# A nanobody against a phosphopantetheine attachment site

A serine at the start of a helix, just after an aspartate, is the landmark of this target, a phosphopantetheine attachment site from Cyclobacteriaceae. In carrier proteins, such a serine receives the phosphopantetheine arm.

Target sequence: MVEEITNYIHEEIDVLVNQEEELLSSGLIDSITIMKLIAHLEERYKIKVPPQDMVIENFNSVLSITEYIAQQQKK

Starting nanobody: EVQLVESGGGVVQPGGSLRLSCAASGFIFIIYDLYWYRQAAGIERELIASIDIDGITNYVDSVKGRFTISRDNSENTMYLQMNSLRAEDTGLYYCAAVISESFLGEEDEPPEYWGQGTLVTVSS

The two are predicted to dock like this:
């Protein structure tokens, strides 16, 4: 999961991030990229991301994203 | 914790200028459309300016050409530059943020956040 998400981000913005690197507060990801990422995660991992979950705590690193996906998959 | 905090209000003479700031934290700022409202005494809060996630701006007629809304996504901050201030601009100025429609499903209710307001007084 970490490798898949890291590779997706690398393909979208040409930056290789580690799993703890800040994505949103550092300015690495724009609104179009976050929209594409969320759509990809929903399709790949069969989850729903409601708009109230689109917060920094859930999406500010690959680690945070993987923890969020695991939580959503248990629903 | 989500916060919007306005600052930059004060007392200014007619014809003067002020720059308001709205600092955001806790939500993904870059996916939110942003708004300035104002409320004068005895009047309902009115929308005066907006800027969407693409940087497209809109203004009410009473402020067009005098006020400029902008956003700095790297600092998670929105601004309102107010020039040629008039007595009728006196009021409490609020910032608000609403998630962009692009992130909403058909039945989703949009998250919406408000600041506490900053007072602008234009005295003759």
């Amino acid at each position: 999961m970490v490798e898949e998400i890291t590779n997706y981000i690398h393909e979208e913005i040409d930056v290789l991030v580690n799993q703890e690197e800040e994505l949103l507060s550092s300015g690495l990801i724009d609104s179009i990229t976050i929209m594409k990422l969320i759509a990809h995660l929903e399709e790949r991992y069969k989850i729903k991301v409601p708009p109230q979950d689109m917060v920094i705590e859930n999406f500010n690193s690959v680690l945070s994203i993987t923890e969020y996906i695991a939580q959503q998959q248990k629903k | 914790e989500v916060q919007l905090v306005e600052s930059g209000g004060g007392v200014v003479q007619p014809g003067g200028s002020l720059r308001l700031s709205c600092a955001a934290s806790g939500f993904i700022f870059i996916i939110y459309d942003l708004y300035w409202y104002r409320q004068a005494a005895g009047i309902e809060r009115e929308l005066i300016a907006s800027i969407d996630i693409d940087g497209i701006t809109n203004y009410v007629d009473s402020v067009k050409g005098r006020f400029t809304i902008s956003r700095d996504n790297s600092e998670n901050t929105m601004y309102l530059q107010m020039n040629s201030l008039r007595a009728e601009d006196t009021g409490l100025y609020y910032c608000a943020a609403v998630i962009s429609e692009s992130f909403l499903g058909e039945e989703d209710e949009p998250p919406e956040y408000w600041g506490q307001g900053t007072l602008v007084t234009v005295s003759s």

Every structure and every change in binding described here comes from prediction, not measurement. Numbering runs sequentially along each chain, without an antibody scheme. Substitutions are always in the binder, and each mutant is compared with the parent sequence, the best design so far, which changes only when a mutant improves on it.

## The loops facing the target's helices

At the start, the binder's CDR1 loop sets Ile28 against target Leu24, Met54, Val55 and Ile56, and Ile30 against target Asp30 and the landmark Ser31. CDR3 stretches from target Met35 to Pro51.

The first mutant, with phenylalanine in place of Ser102 and arginine in place of Leu104, is less likely to bind, by the model. The original CDR3 residues rest on target Met35 and Pro51, respectively. A charge may suit the proline ring poorly, but the mutant cannot be placed reliably, so the cause stays open.

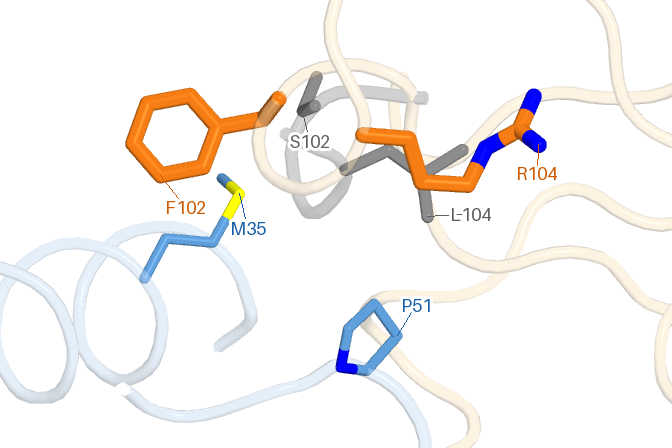
Phenylalanine in place of Ser102 and arginine in place of Leu104 near target Met35 and Pro51, with old side chains gray, new ones orange and target residues blue. Only one of the repeated predictions is pictured each time, with dashes for its possible hydrogen bonds; a bond that most other predictions lack is treated as absent in the text.

Methionine in place of Ile28, tyrosine in place of Ile53 and isoleucine in place of Leu104 lower the predicted likelihood of binding. Position 28 trades target Ile56 for Ile34 and Phe59, while position 53, in CDR2, still only grazes target Ser31. Position 104 loosens from target Pro51, and binder Phe103 leaves target Ile34 and Met54. These CDR3 losses may outweigh the gains.

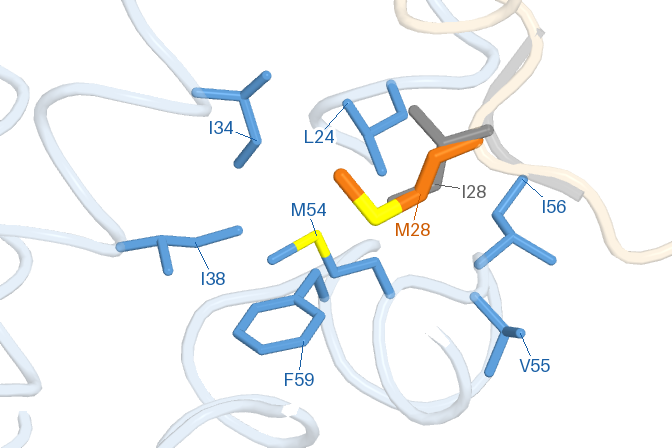
Methionine in place of Ile28, among target Leu24, Ile34, Met54, Val55, Ile56 and Phe59.

With threonine in place of Ser100, methionine in place of Phe103 and leucine in place of Pro111, the model finds binding more likely, and this mutant becomes the parent sequence. Met103 keeps the ring's contacts with target Met35, Ile38 and Met54 but gives up Ile34. Binder Ile30 now reaches that residue and gains a backbone hydrogen bond to target Ser31, so perhaps the flexible methionine lets CDR1 settle. Thr100 just brushes target Met35, and Leu111 covers target Pro51 and Gln52 as proline does.

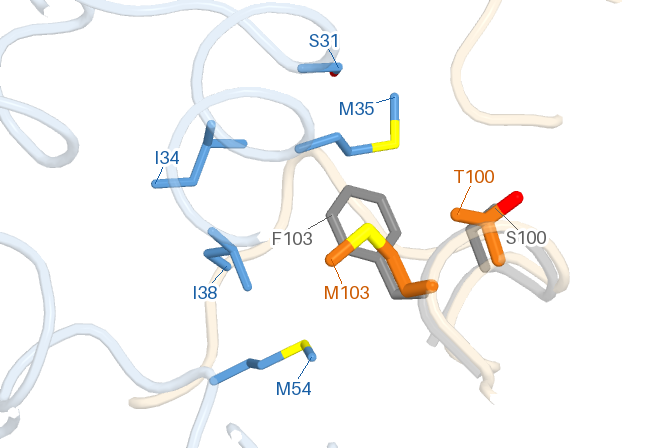
Methionine in place of Phe103 and threonine in place of Ser100, near target Ile34, Met35, Ile38 and Met54.

## Around target Ser31, Met35 and Pro51

Glutamine in place of Ile30 and threonine in place of Gly105 make binding less likely, by the model. Gln30 hydrogen-bonds to the backbone of target Ile29 but loses the packing against target Asp30 and Ile34, and position 105 still skims target Lys48. A polar group must shed water to bind, so the new bond may not repay the lost packing.

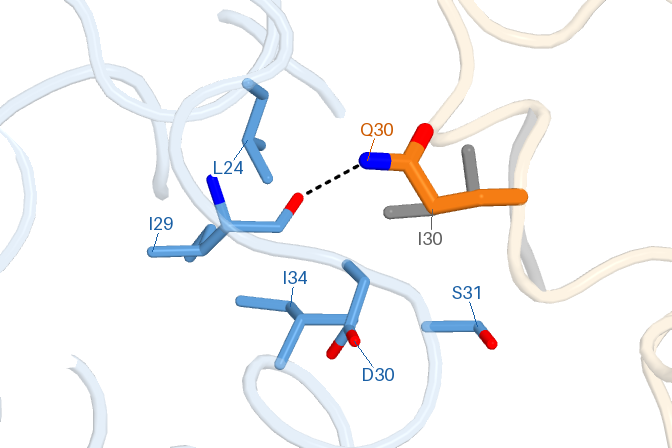
Glutamine in place of Ile30, beside target Ile29, Asp30, Ser31 and Ile34.

Next come phenylalanine in place of Met103 and proline in place of Leu111, and predicted binding is far less likely. The ring takes target Ile34 instead of Ile38, position 111 loses target Gln52, and binder Ile30 loses its newly gained contact and hydrogen bond. Only Thr100 separates this mutant from the start, so threonine alone does not seem to explain the earlier gain.

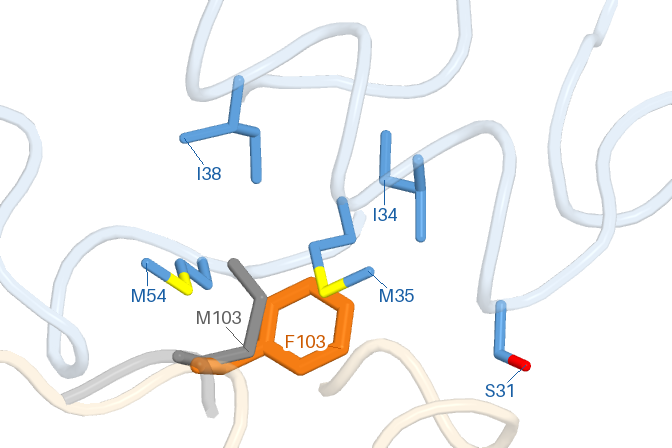
Phenylalanine in place of Met103, with target Ile34, Met35, Ile38 and Met54.

A mutant with arginine in place of Ser102 and histidine in place of Leu111 is more likely to bind, by the model, and both substitutions are carried forward. Position 102 still grazes target Met35, and position 111 stays on target Pro51 and Gln52. Binder Ile28 gains target Ile34, while binder Ile30 loses its hydrogen bond. These small shifts do not explain the improvement.

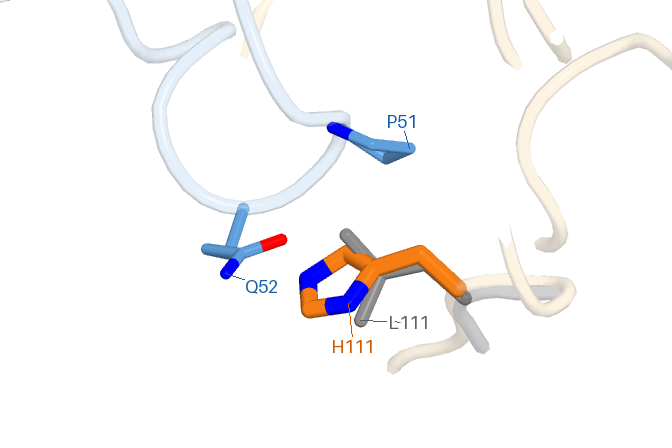
Histidine in place of Leu111, next to target Pro51 and Gln52.

Phenylalanine in place of Met103, now with leucine in place of His111, makes binding much less likely in the model. Leucine keeps histidine's contacts, whereas the ring again swaps target Ile38 for Ile34, which binder Ile28 and Ile30 both lose. The repetition suggests that phenylalanine competes with CDR1 for the same surface.

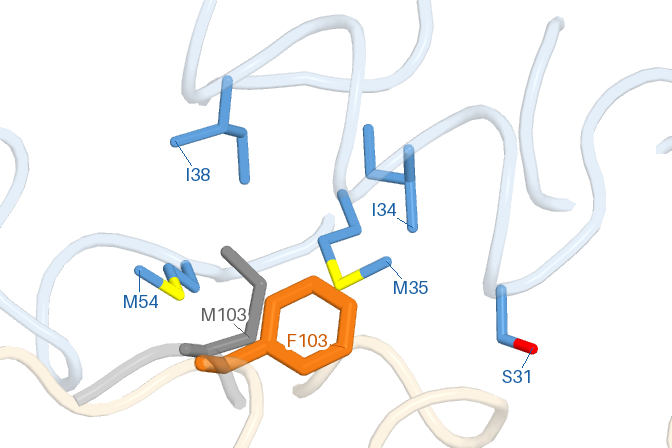
Phenylalanine in place of Met103, among target Ser31, Ile34, Met35, Ile38 and Met54.

## The hydrophobic patch and the edge at target Lys48

The model rates binding less likely with isoleucine in place of Phe27, valine in place of Met103 and glycine in place of Asp108. Position 27, in CDR1, makes only glancing contact either way. The shorter Val103 misses target Ile38, and Gly108 gives up a salt bridge to target Lys48 and contact with Pro51. Either CDR3 substitution could be responsible.

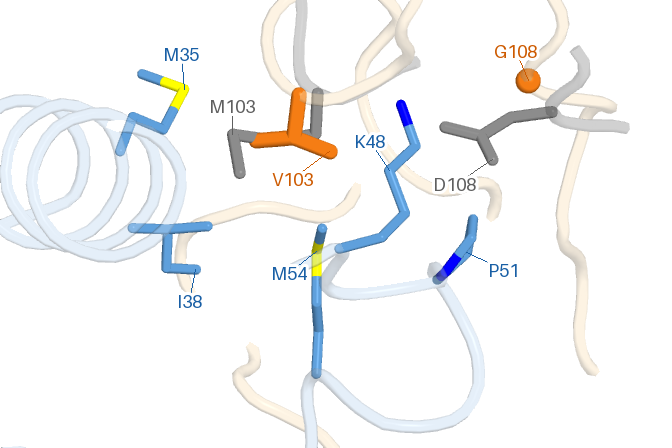
Valine in place of Met103 and glycine in place of Asp108, with target Met35, Ile38, Lys48 and Pro51.

Methionine in place of Arg102 and glutamine in place of Gly105 leave the nanobody about as likely to bind, by the model, so the parent sequence stands. Met102 settles more fully on target Met35, and Gln105 hydrogen-bonds to target Glu42 and Lys48, where glycine offers almost nothing. The cost of ordering long, flexible side chains may cancel these gains.

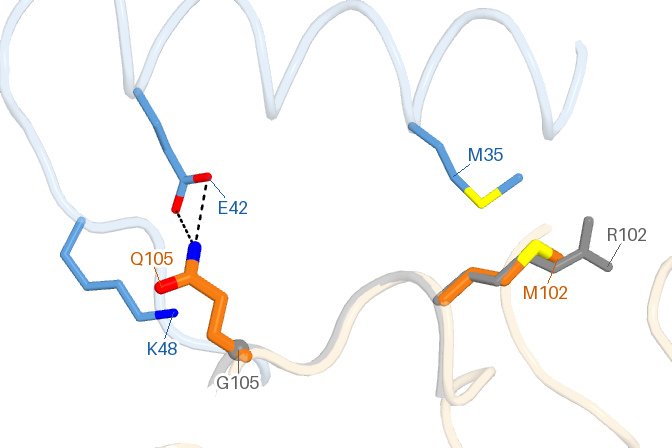
Glutamine in place of Gly105 and methionine in place of Arg102, near target Met35, Glu42 and Lys48.

With tyrosine in place of Phe27, methionine in place of Ile28 and aspartate in place of Gly105, predicted binding becomes far less likely. Tyr27 remains marginal, Met28 adds target Ile56 to isoleucine's contacts, and Asp105 forms a salt bridge with target Lys48. Binder Ile31 loses target Met35, but the contacts hardly account for so large a drop.

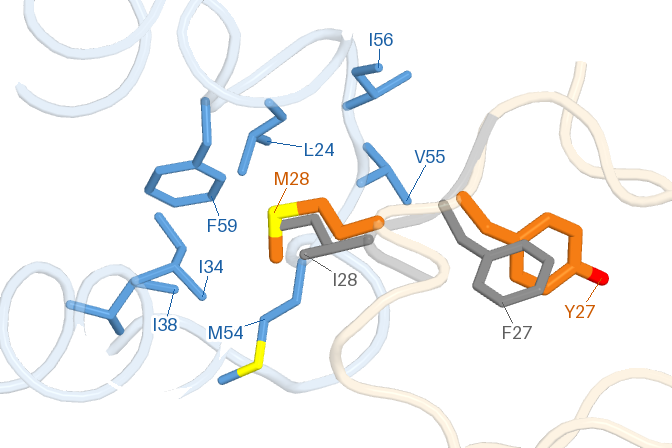
Methionine in place of Ile28 and tyrosine in place of Phe27, with target Leu24, Met54, Val55, Ile56 and Phe59.

Leucine in place of Met103 and serine in place of Asp108 give a mutant that is less likely to bind, by the model. Leucine, like valine, misses target Ile38, and the uncharged serine loses target Lys48 and Pro51. Both reach and charge may matter, but they again change together.

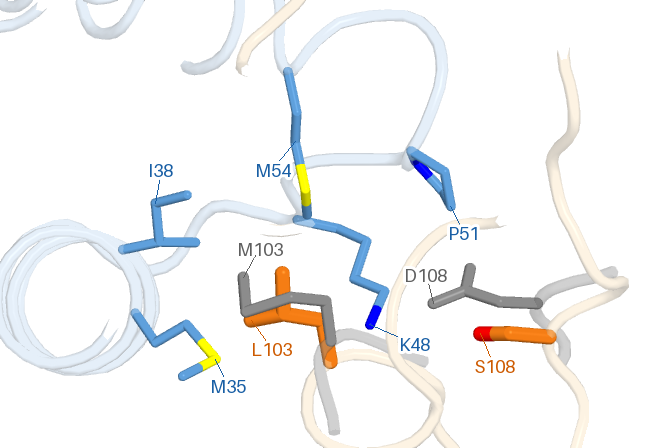
Leucine in place of Met103 and serine in place of Asp108, with target Met35, Ile38, Lys48 and Pro51.

## CDR1 and its neighbors

Histidine in place of Ile30 with leucine in place of Met103 sharply lowers the modelled likelihood of binding. In the parent sequence, these positions cover target Asp30 and the helix from Ser31 to Ile38. No dependable structure emerges for the mutant, so what it loses is unknown.

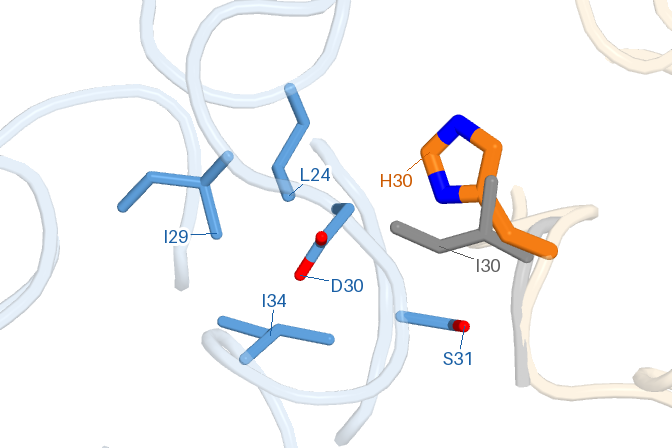
Histidine in place of Ile30, near target Asp30, Ser31 and Ile34.

A mutant carrying tyrosine in place of Ile30 and tyrosine in place of Arg102 is far less likely to bind, by the model. Tyr30 retains isoleucine's contacts and hydrogen-bonds to the backbone of target Ile29, while position 102 still only brushes target Met35. However, binder Ile28 loses target Ile34 and binder Ile53 loses target Met35, suggesting that the added bulk displaces neighbors.

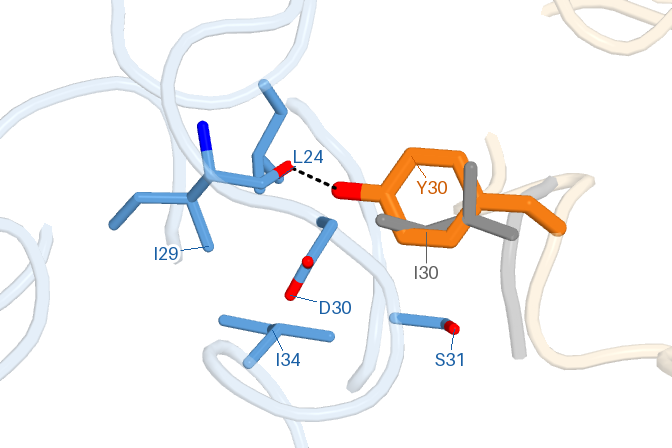
Tyrosine in place of Ile30, beside target Ile29, Asp30, Ser31 and Ile34.

Tyrosine in place of Ile28 and phenylalanine in place of Asp108 make predicted binding much less likely. Ile28 nestles among target Leu24, Ile34, Met54, Val55 and Phe59, and Asp108 pairs with target Lys48. Crowding and the missing charge are plausible causes, though the mutant's placement is too uncertain to tell.

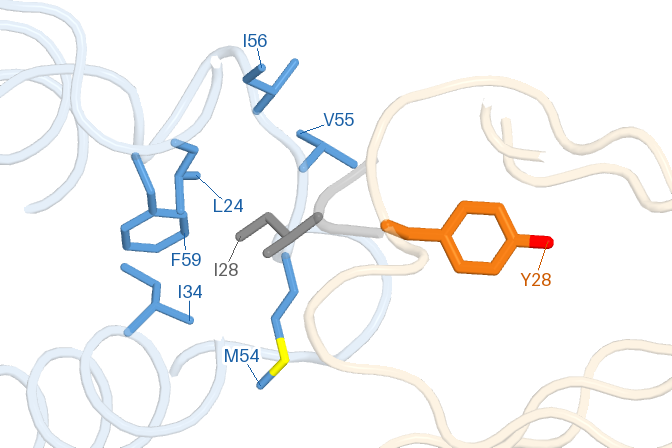
Tyrosine in place of Ile28, among target Leu24, Ile34, Met54, Val55 and Phe59.

With leucine in place of Phe27 and phenylalanine in place of Ile30, binding is less likely, by the model. Leu27 only skims target Ile56, and Phe30 adds target Leu24 to the old contacts. As with tyrosine, binder Ile28 loses target Ile34 and binder Ile53 loses target Met35, so a ring at 30 may unsettle the surrounding fit.

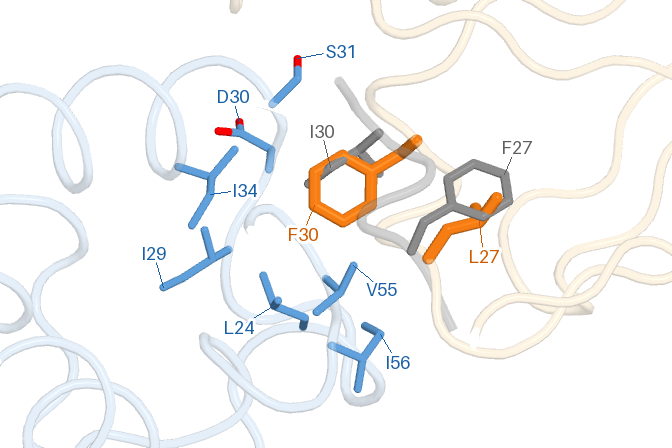
Phenylalanine in place of Ile30 and leucine in place of Phe27, with target Leu24, Asp30, Ser31, Ile34 and Ile56.

Phenylalanine in place of Tyr32 and leucine in place of His111 make binding more likely in the model, giving a new parent sequence. Without its hydroxyl, position 32 in CDR1 loses its faint contact with target Pro51 and Met54. Leu111 keeps target Pro51 but not Gln52. Less polar surroundings may suit the proline, although the contacts alone do not explain the gain.

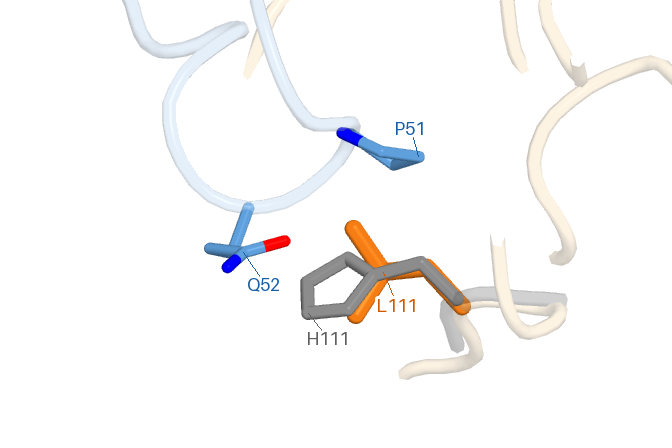
Leucine in place of His111, next to target Pro51 and Gln52.

Phenylalanine in place of Ile28 and leucine in place of Ile30 leave the nanobody far less likely to bind, by the model. Leu30 preserves the old packing and adds a backbone hydrogen bond to target Ser31. Phe28 picks up target Ile56 but loses Ile34, Phe59 and a backbone-to-backbone hydrogen bond with Met54, which suggests that the ring sits less deeply.

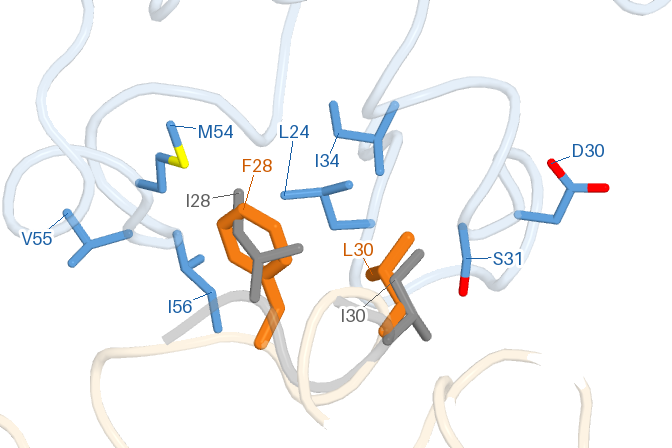
Phenylalanine in place of Ile28 and leucine in place of Ile30, with target Leu24, Ser31, Ile34, Met54 and Ile56.

## The whole interface

The best design carries Phe32, Thr100, Arg102, Met103 and Leu111, and by the model it is far more likely to bind than the starting nanobody.

Final sequence: EVQLVESGGGVVQPGGSLRLSCAASGFIFIIFDLYWYRQAAGIERELIASIDIDGITNYVDSVKGRFTISRDNSENTMYLQMNSLRAEDTGLYYCAAVITERMLGEEDEPLEYWGQGTLVTVSS

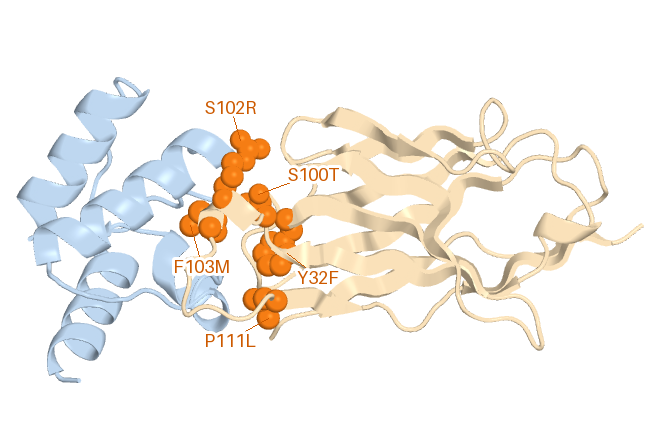
The final complex, with the target pale blue, the binder pale orange and side chains that differ from the start as orange spheres.

The predictions favor aliphatic side chains on this target's hydrophobic patch. In CDR1, that means isoleucine at 28, against target Leu24, Ile34, Met54, Val55 and Phe59, and isoleucine at 30, over target Asp30, Ser31 and Ile34. In CDR3, they favor methionine at 103 to span target Met35, Ile38 and Met54, aspartate at 108 to pair with target Lys48, and binder Ile99, Leu104 and Leu111 around target Pro51.

They disfavor mutants with aromatic rings at 28, 30 or 103, methionine at 28, shorter side chains at 103, or no charge at 108. Because substitutions arrive in groups, these are recurring patterns, not isolated effects. Extra hydrogen bonds and salt bridges at the edge bring no predicted gain in these mutants, so preserving the central packing comes first.